# Reading an Acidic Edge: An Antibody Fv on a Putative Phage Protein

## The surface and the starting design

The surface covered here belongs to a putative phage protein from *Xenorhabdus bovienii*, and its character is largely acidic. E58, E61 and E62 crowd one edge, with Y59 and P60 among them and D56 nearby. Beside this edge lies a less polar patch formed by V39, L42, F55, A64 and M65, with R36 as a positive charge close by.

Target sequence: MKSLTLTIQKIIDIAKFAGLHIENQEIDTNAEFIIRKDVDVLQDDGSVYTGLVVFDAEYPEEGAMPIE

The binder is an antibody Fv, with a heavy chain (HC) and a light chain (LC). Residues are numbered sequentially along each chain as shown.

Starting design: VH: QVQLLESGGKLVKPGGSLRLSCAASGFTFSNYHMIWIRQAPGKGLEWISYITADGSKIIYADSLMGRFTISRDNAKNSLYLQMNSLRTEDTAVYYCARDDFSEDNPYGPSRGLGHWGQGTLVTVSS VL: DIVMTQSPLSLPVTPGEPASISCRSSQSVRKFAGYTFIEWYLQKPGQSPQLLIYLVSNRASGVPDRFSGSGSGTDFTLKISRVEAEDAGVYYCMQRDRRRFTFGGGTKVEIK

Backbone model:
Amino acid sequence: MKSLTLTIQKIIDIAKFAGLHIENQEIDTNAEFIIRKDVDVLQDDGSVYTGLVVFDAEYPEEGAMPIE
Amino acid sequence: QVQLLESGGKLVKPGGSLRLSCAASGFTFSNYHMIWIRQAPGKGLEWISYITADGSKIIYADSLMGRFTISRDNAKNSLYLQMNSLRTEDTAVYYCARDDFSEDNPYGPSRGLGHWGQGTLVTVSS
Amino acid sequence: DIVMTQSPLSLPVTPGEPASISCRSSQSVRKFAGYTFIEWYLQKPGQSPQLLIYLVSNRASGVPDRFSGSGSGTDFTLKISRVEAEDAGVYYCMQRDRRRFTFGGGTKVEIK
């Protein structure tokens, strides 16, 4: 599996399953986030992170966050 | 080597229409999101519109009320701004700018608007 | 929506002295993936704007290290450690959120 697509609704569902309290959100719960493995991210200090990242499928220009 | 050149600015009467162009060179135009920004004489910068690299997503400043249309022709390396129902308050220098985020490496955040054209002056006056 | 308020509006500076420009947002600036999208631009007389700082504190290519940015939440600052004559112009902060851009009103830096 190279990538996994999650809607915001699914992310909320997972957070609630983990026991987190989530207030109602005024956001598009159909918006998609992508978790992708084996991604090389060049960081500001010149180092390279390689691993799992998450990013907003609609706004990739807002960056990818390491999740390992 | 990255170059953006706006053209088409001129004197237009209120209610008129005008199309601005921005010619891009020195980079793969189709990989970059593009922006229009304007500056009225003696005033600050005002964002107008944003278009994604493939042209599929477009956002306008609310103040324009549907009078302006952004478009791009990636085969011609060109960005456009169609302005209709022009008003005196649309008098400004219009800049195109590149969002420094490339679709061929889509995992970094934008590094800002690193490249601007020289601007083209639109004057709306009776 | 979000308003970016700069102070001061005008800043006369003696060459070699430090300068500090403030940018305040009307609401907390959104943070995504650890990034805060605050940028600073300089427009020298008769020129197009040029990028100085992105993501609050990162200098754009070619920008001298006398320029630095900082801040969080609603308060952001651009500092020039030793102002030079070529630094004269109007400085703008800018916030972006999901392809919507809001500029501050500008701060005119004048060399005395």

Both chains meet the acidic edge. In CDR-H3, HC F101 rests on the target's P60 and E61, HC Y107 reaches R36, V39 and F55, and the backbone of HC S110 hydrogen-bonds with that of E61. From the light chain, R30 in CDR-L1 forms a salt bridge with E62, and R99 in CDR-L3 forms salt bridges with E58 and E61.

All the structures and binding outcomes described here are computed, not measured. Each step below edits the best design so far and is compared with it.

## 1. LC R98L

The edit R98L, in CDR-L3, leaves predicted affinity about the same, so the best design so far stays as it is. R98 lies against the target's Y59, and its backbone hydrogen-bonds to E62. L98 keeps both contacts and adds one with the side chain of E62. Nearby, LC R30 loses its salt bridge with E62 while LC K31 gains one. Arginine's charge probably matters little here because it makes no salt bridge to begin with.

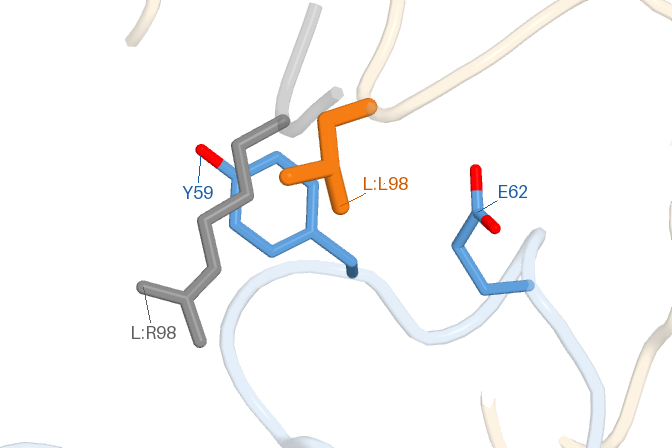
Close-up of LC R98L near the target's Y59 and E62, with the old side chain in gray, the new one in orange and the target's residues in blue. These views use one predicted model apiece and draw its polar contacts as dashes; the description keeps to bonds found in a majority of the models.

## 2. HC S110A

S110A, in CDR-H3, is computed to be neutral, and it is not carried forward. Serine meets the target through its backbone, which pairs with the backbone of E61, and alanine preserves that pairing. LC R99 no longer rests against E61, though this has no visible cost in the ranking. The likely reason is that the serine hydroxyl was making no contact of its own.

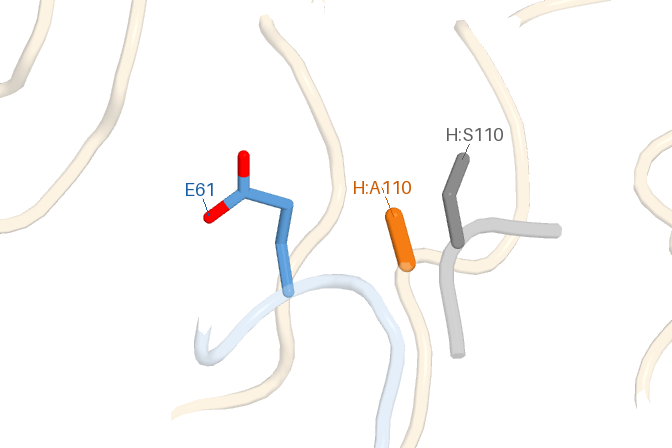
Close-up of HC S110A beside the target's E61.

## 3. HC F101D + LC Y35A + LC R99L

This step joins F101D in CDR-H3, Y35A in CDR-L1 and R99L in CDR-L3. Predicted affinity falls by a large margin, and the best design so far is kept. Before the edits, F101 covers P60 and E61, Y35 only grazes E62, G63 and A64, and R99 holds E58 and E61 through salt bridges while resting on Y59. Afterward the model places none of the three new residues with confidence, so their contacts cannot be read. Removing a positive charge and adding a negative one should both suit an acidic surface poorly, but the step cannot divide the blame.

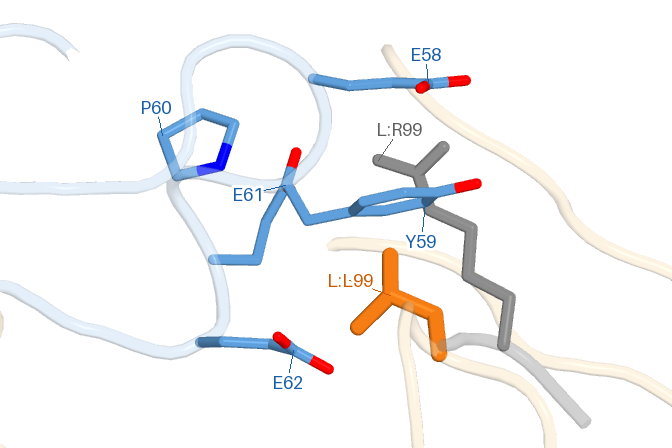
Close-up of LC R99L with the target's E58, Y59, P60, E61 and E62.

## 4. HC D99L + HC F101D + LC R99Q

Here D99L and F101D in CDR-H3 are combined with R99Q in CDR-L3. The group ranks lower in the predictions and is dropped. L99 in the heavy chain gains contact with E61, which D99 had only skimmed, but D101 loses F101's hold on P60 and E61. In the light chain, Q99 still lies against Y59 and hydrogen-bonds to E61, yet both salt bridges are gone. A neutral glutamine cannot replace arginine's charge, which may explain part of the loss.

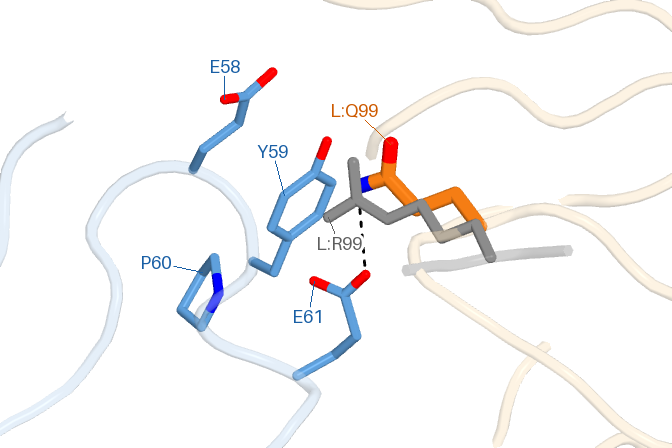
Close-up of LC R99Q with the target's E58, Y59, P60 and E61.

## 5. HC F101N + HC G108Y + HC S110H

Three CDR-H3 edits, F101N, G108Y and S110H, are made together, and the modelled interface deteriorates. None is retained. N101 loses the contact with P60 and E61. Y108 settles against L42, where glycine had only brushed P60, E61 and G63. H110 keeps the backbone pairing with E61 and also touches its side chain, while LC R99 loses its packing there. Small, polar asparagine probably covers P60 less well than phenylalanine, though the other two edits may share responsibility.

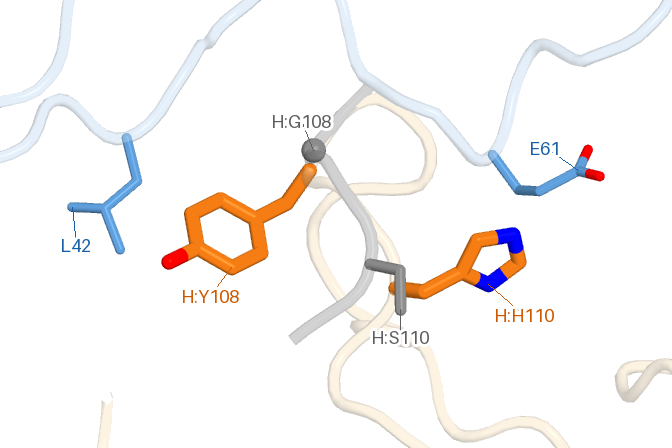
Close-up of HC G108Y and HC S110H with the target's L42 and E61.

## 6. HC G108N

Made alone, G108N in CDR-H3 produces no clear change in predicted affinity, so glycine stays. The asparagine side chain hydrogen-bonds to the backbone of L42, a contact glycine has no side chain to make. The neighboring HC P109 also comes to rest on E62. The contacts do not explain why these additions bring no predicted gain.

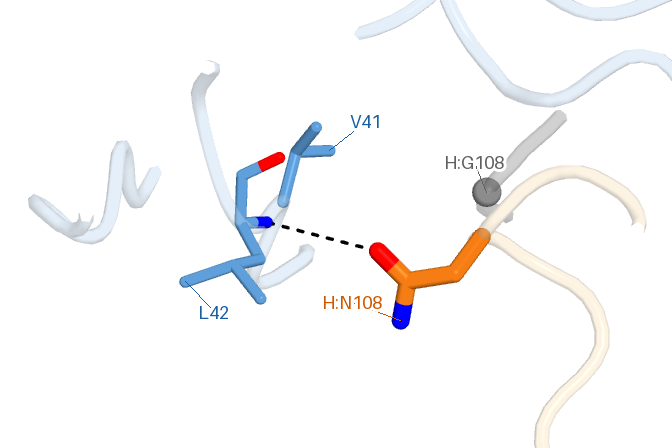
Close-up of HC G108N with the target's V41 and L42.

## 7. LC F32R

F32R, in CDR-L1, is expected to enhance affinity, and it becomes part of the best design so far. F32 lies against F33 and E62. R32 gives up the contact with F33 but forms salt bridges with D56 and E62. LC A33 also gains contacts with G63 and A64, while LC R30 loses its salt bridge with E62. A positive charge plausibly suits this spot better than an aromatic ring because two acids lie within reach.

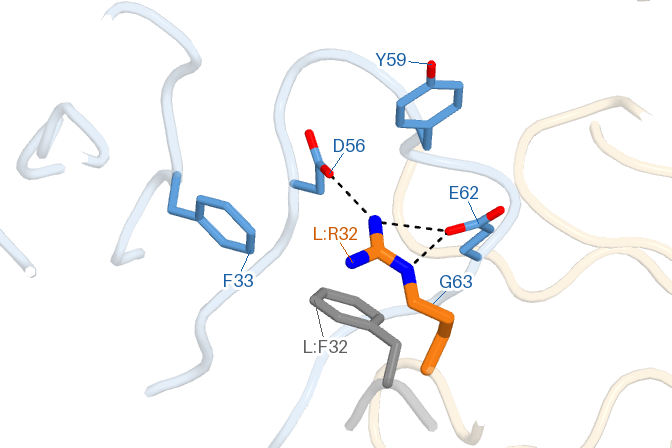
Close-up of LC F32R with the target's F33, D56, Y59, E62 and G63.

## 8. HC K57Y + HC G108Y + HC P109V

K57Y in CDR-H2 joins G108Y and P109V in CDR-H3. Together they rank about level with the best design so far in the predictions, and they are not adopted. Y57 exchanges K57's salt bridge with E58 for a hydrogen bond to Y59. Y108 takes over the hydrogen bond to R36 and lies against V39, F55 and A64, while HC Y107 moves to D40, V41 and L42. V109 rests on G63. One tyrosine seems to stand in for another, which may be why little changes overall.

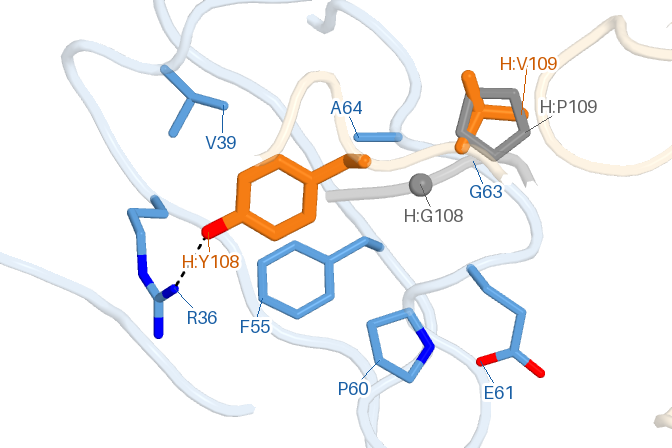
Close-up of HC G108Y and HC P109V with the target's R36, V39, F55, P60, E61, G63 and A64.

## 9. LC R30K

R30K, in CDR-L1, has no appreciable effect on predicted affinity, and arginine is kept. With R32 in place, R30 no longer has a lasting contact with the target, and K30 finds none either. Around it, LC R98 gains a salt bridge with E62 while LC R32 loses the one with D56. The edit preserves the positive charge at a position without direct contact, so a neutral result is unsurprising.

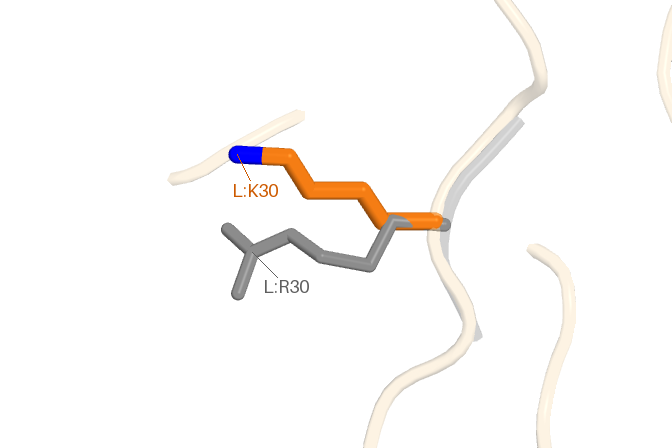
Close-up of LC R30K, where no target residue is close enough to be drawn.

## 10. HC E103I

E103I, in CDR-H3, is computed to be neither favorable nor unfavorable, and the best design so far is unchanged. E103 only grazes P60, and I103 loses even that. HC H33, in CDR-H1, gains a hydrogen bond and packing with E61, but the ranking does not respond. The edited side chain probably sits too far out to matter much.

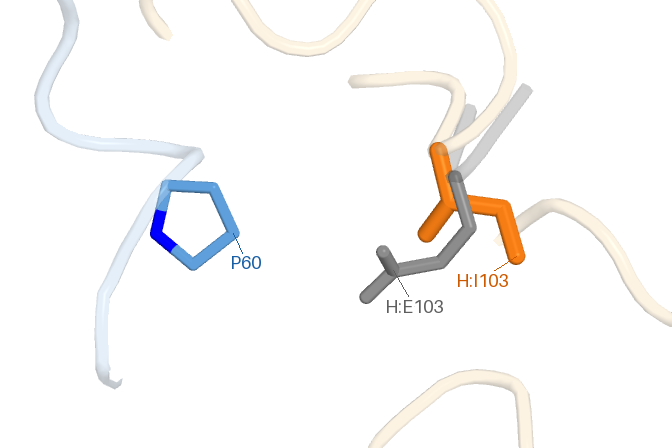
Close-up of HC E103I near the target's P60.

## 11. HC F101W + HC P106R + LC R98Q

F101W and P106R in CDR-H3 are paired with R98Q in CDR-L3. Predicted affinity rises, and all three edits are carried forward. W101 covers the same P60 and E61 as F101 did. R106, like P106, only skims P60, and Q98 retains both the contact with Y59 and the backbone hydrogen bond to E62. HC H33 gains its contacts with E61, as in the previous step. Tryptophan's larger aromatic surface may help over P60, but no single edit can be credited.

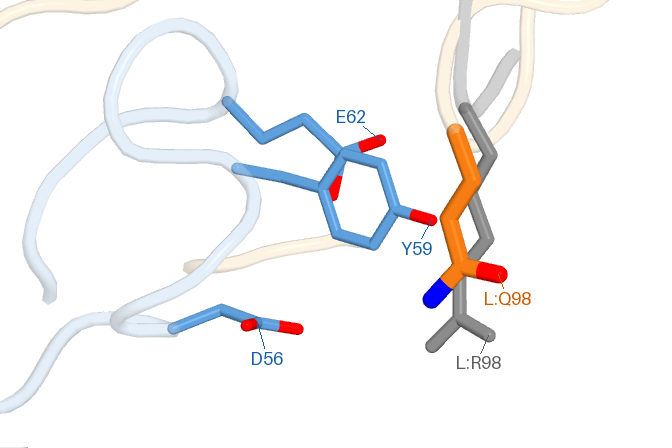
Close-up of LC R98Q with the target's D56, Y59 and E62.

## 12. HC T52I

T52I, in CDR-H2, leaves the predicted ranking essentially where it was, and threonine remains. Neither T52 nor I52 makes a lasting contact with the target. With nothing gained or lost at the interface, a flat result is the natural expectation.

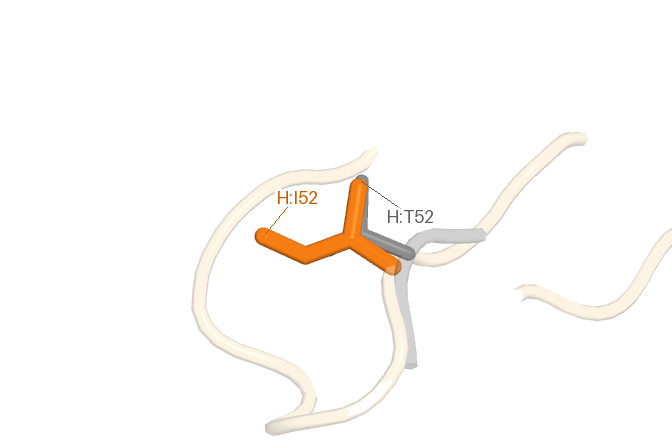
Close-up of HC T52I, where no target residue is close enough to be drawn.

## 13. HC Y107W + HC S110K + LC Y35N

Y107W and S110K in CDR-H3 come with Y35N in CDR-L1. The combination is computed to be unfavorable and is set aside. W107 still covers V39, F55 and A64 and adds V53, but it loses Y107's hydrogen bond to R36. K110 gives up the backbone pairing with E61 and lies against E62 and G63. N35 hydrogen-bonds to the backbone of E62. The lost polar contacts may outweigh the new ones, though the edits cannot be separated.

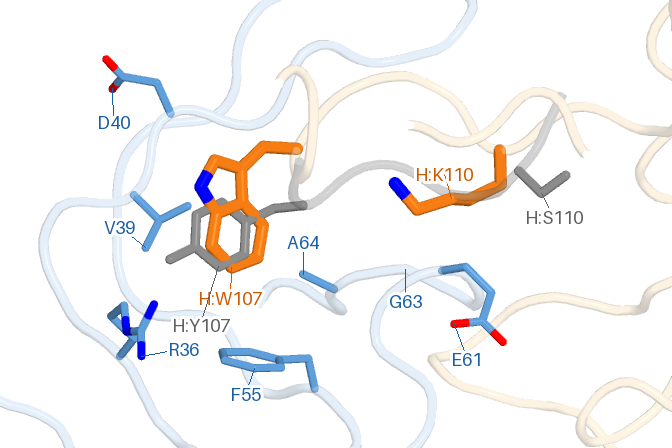
Close-up of HC Y107W and HC S110K with the target's R36, V39, D40, F55, E61, G63 and A64.

## 14. LC R99W

R99W, in CDR-L3, is expected to reduce affinity severely, and arginine stays. W99 still lies against Y59 and E61 and hydrogen-bonds to E61. Missing are the salt bridges with E58 and E61 and the hydrogen bond to the backbone of E58. HC H33 also loses its contacts with E61. As the only edit in this step, it suggests that aromatic packing cannot make up for arginine's charge.

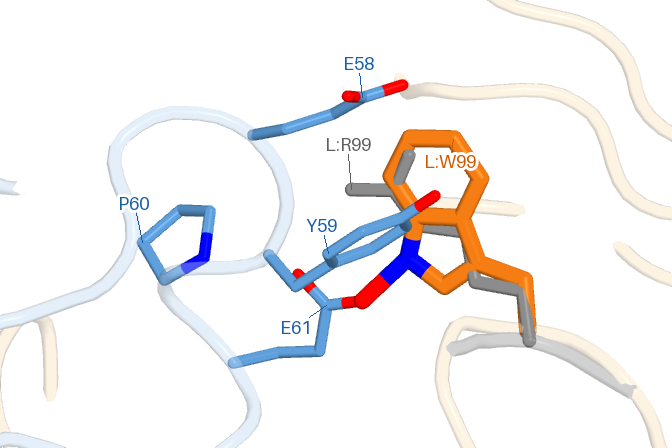
Close-up of LC R99W with the target's E58, Y59, P60 and E61.

## 15. HC Y50D + HC Y107I + HC S110T

Y50D in CDR-H2 is combined with Y107I and S110T in CDR-H3, and predicted affinity falls. The best design so far keeps its original residues. D50 loses Y50's light touch on E61. I107 contacts only D40, abandoning R36, V39, F55 and A64, whereas T110 maintains the backbone pairing with E61. Isoleucine has neither tyrosine's ring nor its hydroxyl, a plausible contributor to the loss within this group.

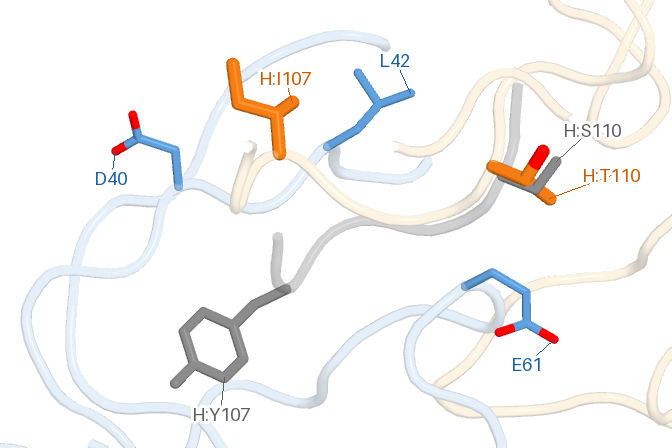
Close-up of HC Y107I and HC S110T with the target's D40, L42 and E61, the old binder laid onto the new pose.

## 16. LC Y35R

Y35R, in CDR-L1, ranks about the same in the predictions, so tyrosine is retained. Y35 only grazes E62, G63 and A64. R35 hydrogen-bonds to the backbone of E62 and A64 and rests on G63, but LC A33 loses its contacts with G63, A64 and M65. The new contacts may simply offset the old ones.

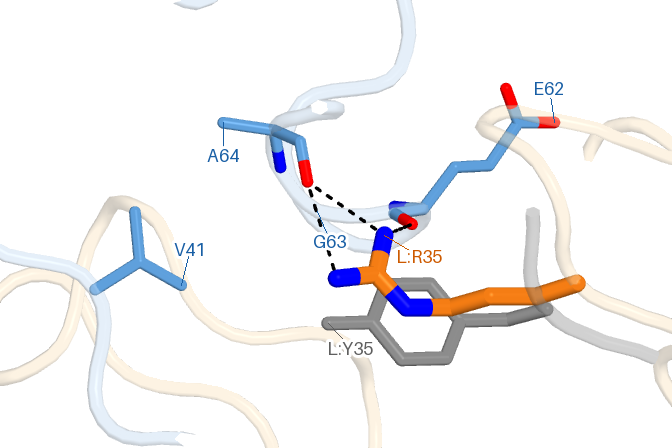
Close-up of LC Y35R with the target's V41, E62, G63 and A64.

## The overall best design

The overall best is the design from step 11, which combines LC F32R with HC F101W, HC P106R and LC R98Q. It is predicted to rank far above the starting design, and its modelled interface carries moderate confidence.

Final design: VH: QVQLLESGGKLVKPGGSLRLSCAASGFTFSNYHMIWIRQAPGKGLEWISYITADGSKIIYADSLMGRFTISRDNAKNSLYLQMNSLRTEDTAVYYCARDDWSEDNRYGPSRGLGHWGQGTLVTVSS VL: DIVMTQSPLSLPVTPGEPASISCRSSQSVRKRAGYTFIEWYLQKPGQSPQLLIYLVSNRASGVPDRFSGSGSGTDFTLKISRVEAEDAGVYYCMQRDQRRFTFGGGTKVEIK

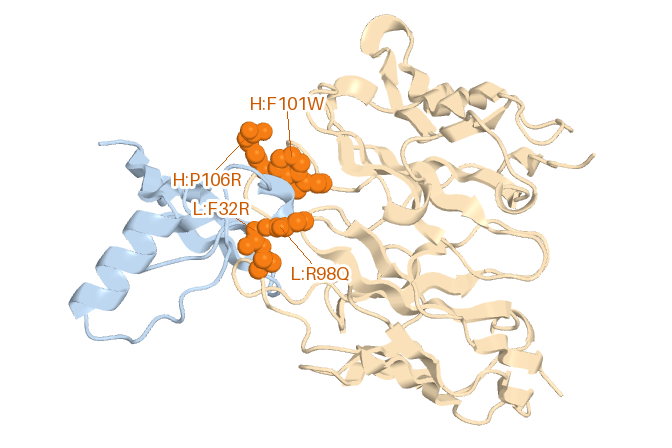
The whole final complex, with the target in pale blue, the binder in pale orange and the side chains that differ from the start shown as orange spheres.

## What this target wants from a binder

The predictions favor positive charge aimed at the acidic edge. LC 99 is the clearest case: arginine bridges E58 and E61, tryptophan alone is heavily penalized, and leucine and glutamine appear only in groups that lose. LC 32 also favors arginine, which reaches D56 and E62.

HC 101 appears to want a large aromatic side chain over P60 and E61. Tryptophan arrives in a group that improves, aspartate and asparagine in groups that decline, so the trend is consistent but never isolated. At HC 107, tyrosine joins a hydrogen bond to R36 with packing on V39, F55 and A64. Tryptophan and isoleucine both occur in losing groups, making tyrosine the safer choice.

HC 110 works mainly through its backbone. Alanine is tolerated, while histidine, lysine and threonine have been seen only in losing groups, so a small residue is prudent. LC 98 needs no charge: leucine is neutral, and glutamine belongs to a group that improves.

Elsewhere there is freedom. Asparagine at HC 108, isoleucine at HC 52 or HC 103, lysine at LC 30 and arginine at LC 35 all leave the predictions about level. The main things to avoid are giving up the arginine at LC 99 and, more tentatively, placing small polar or acidic residues at HC 101. A new contact alone is no guarantee of a better predicted binder.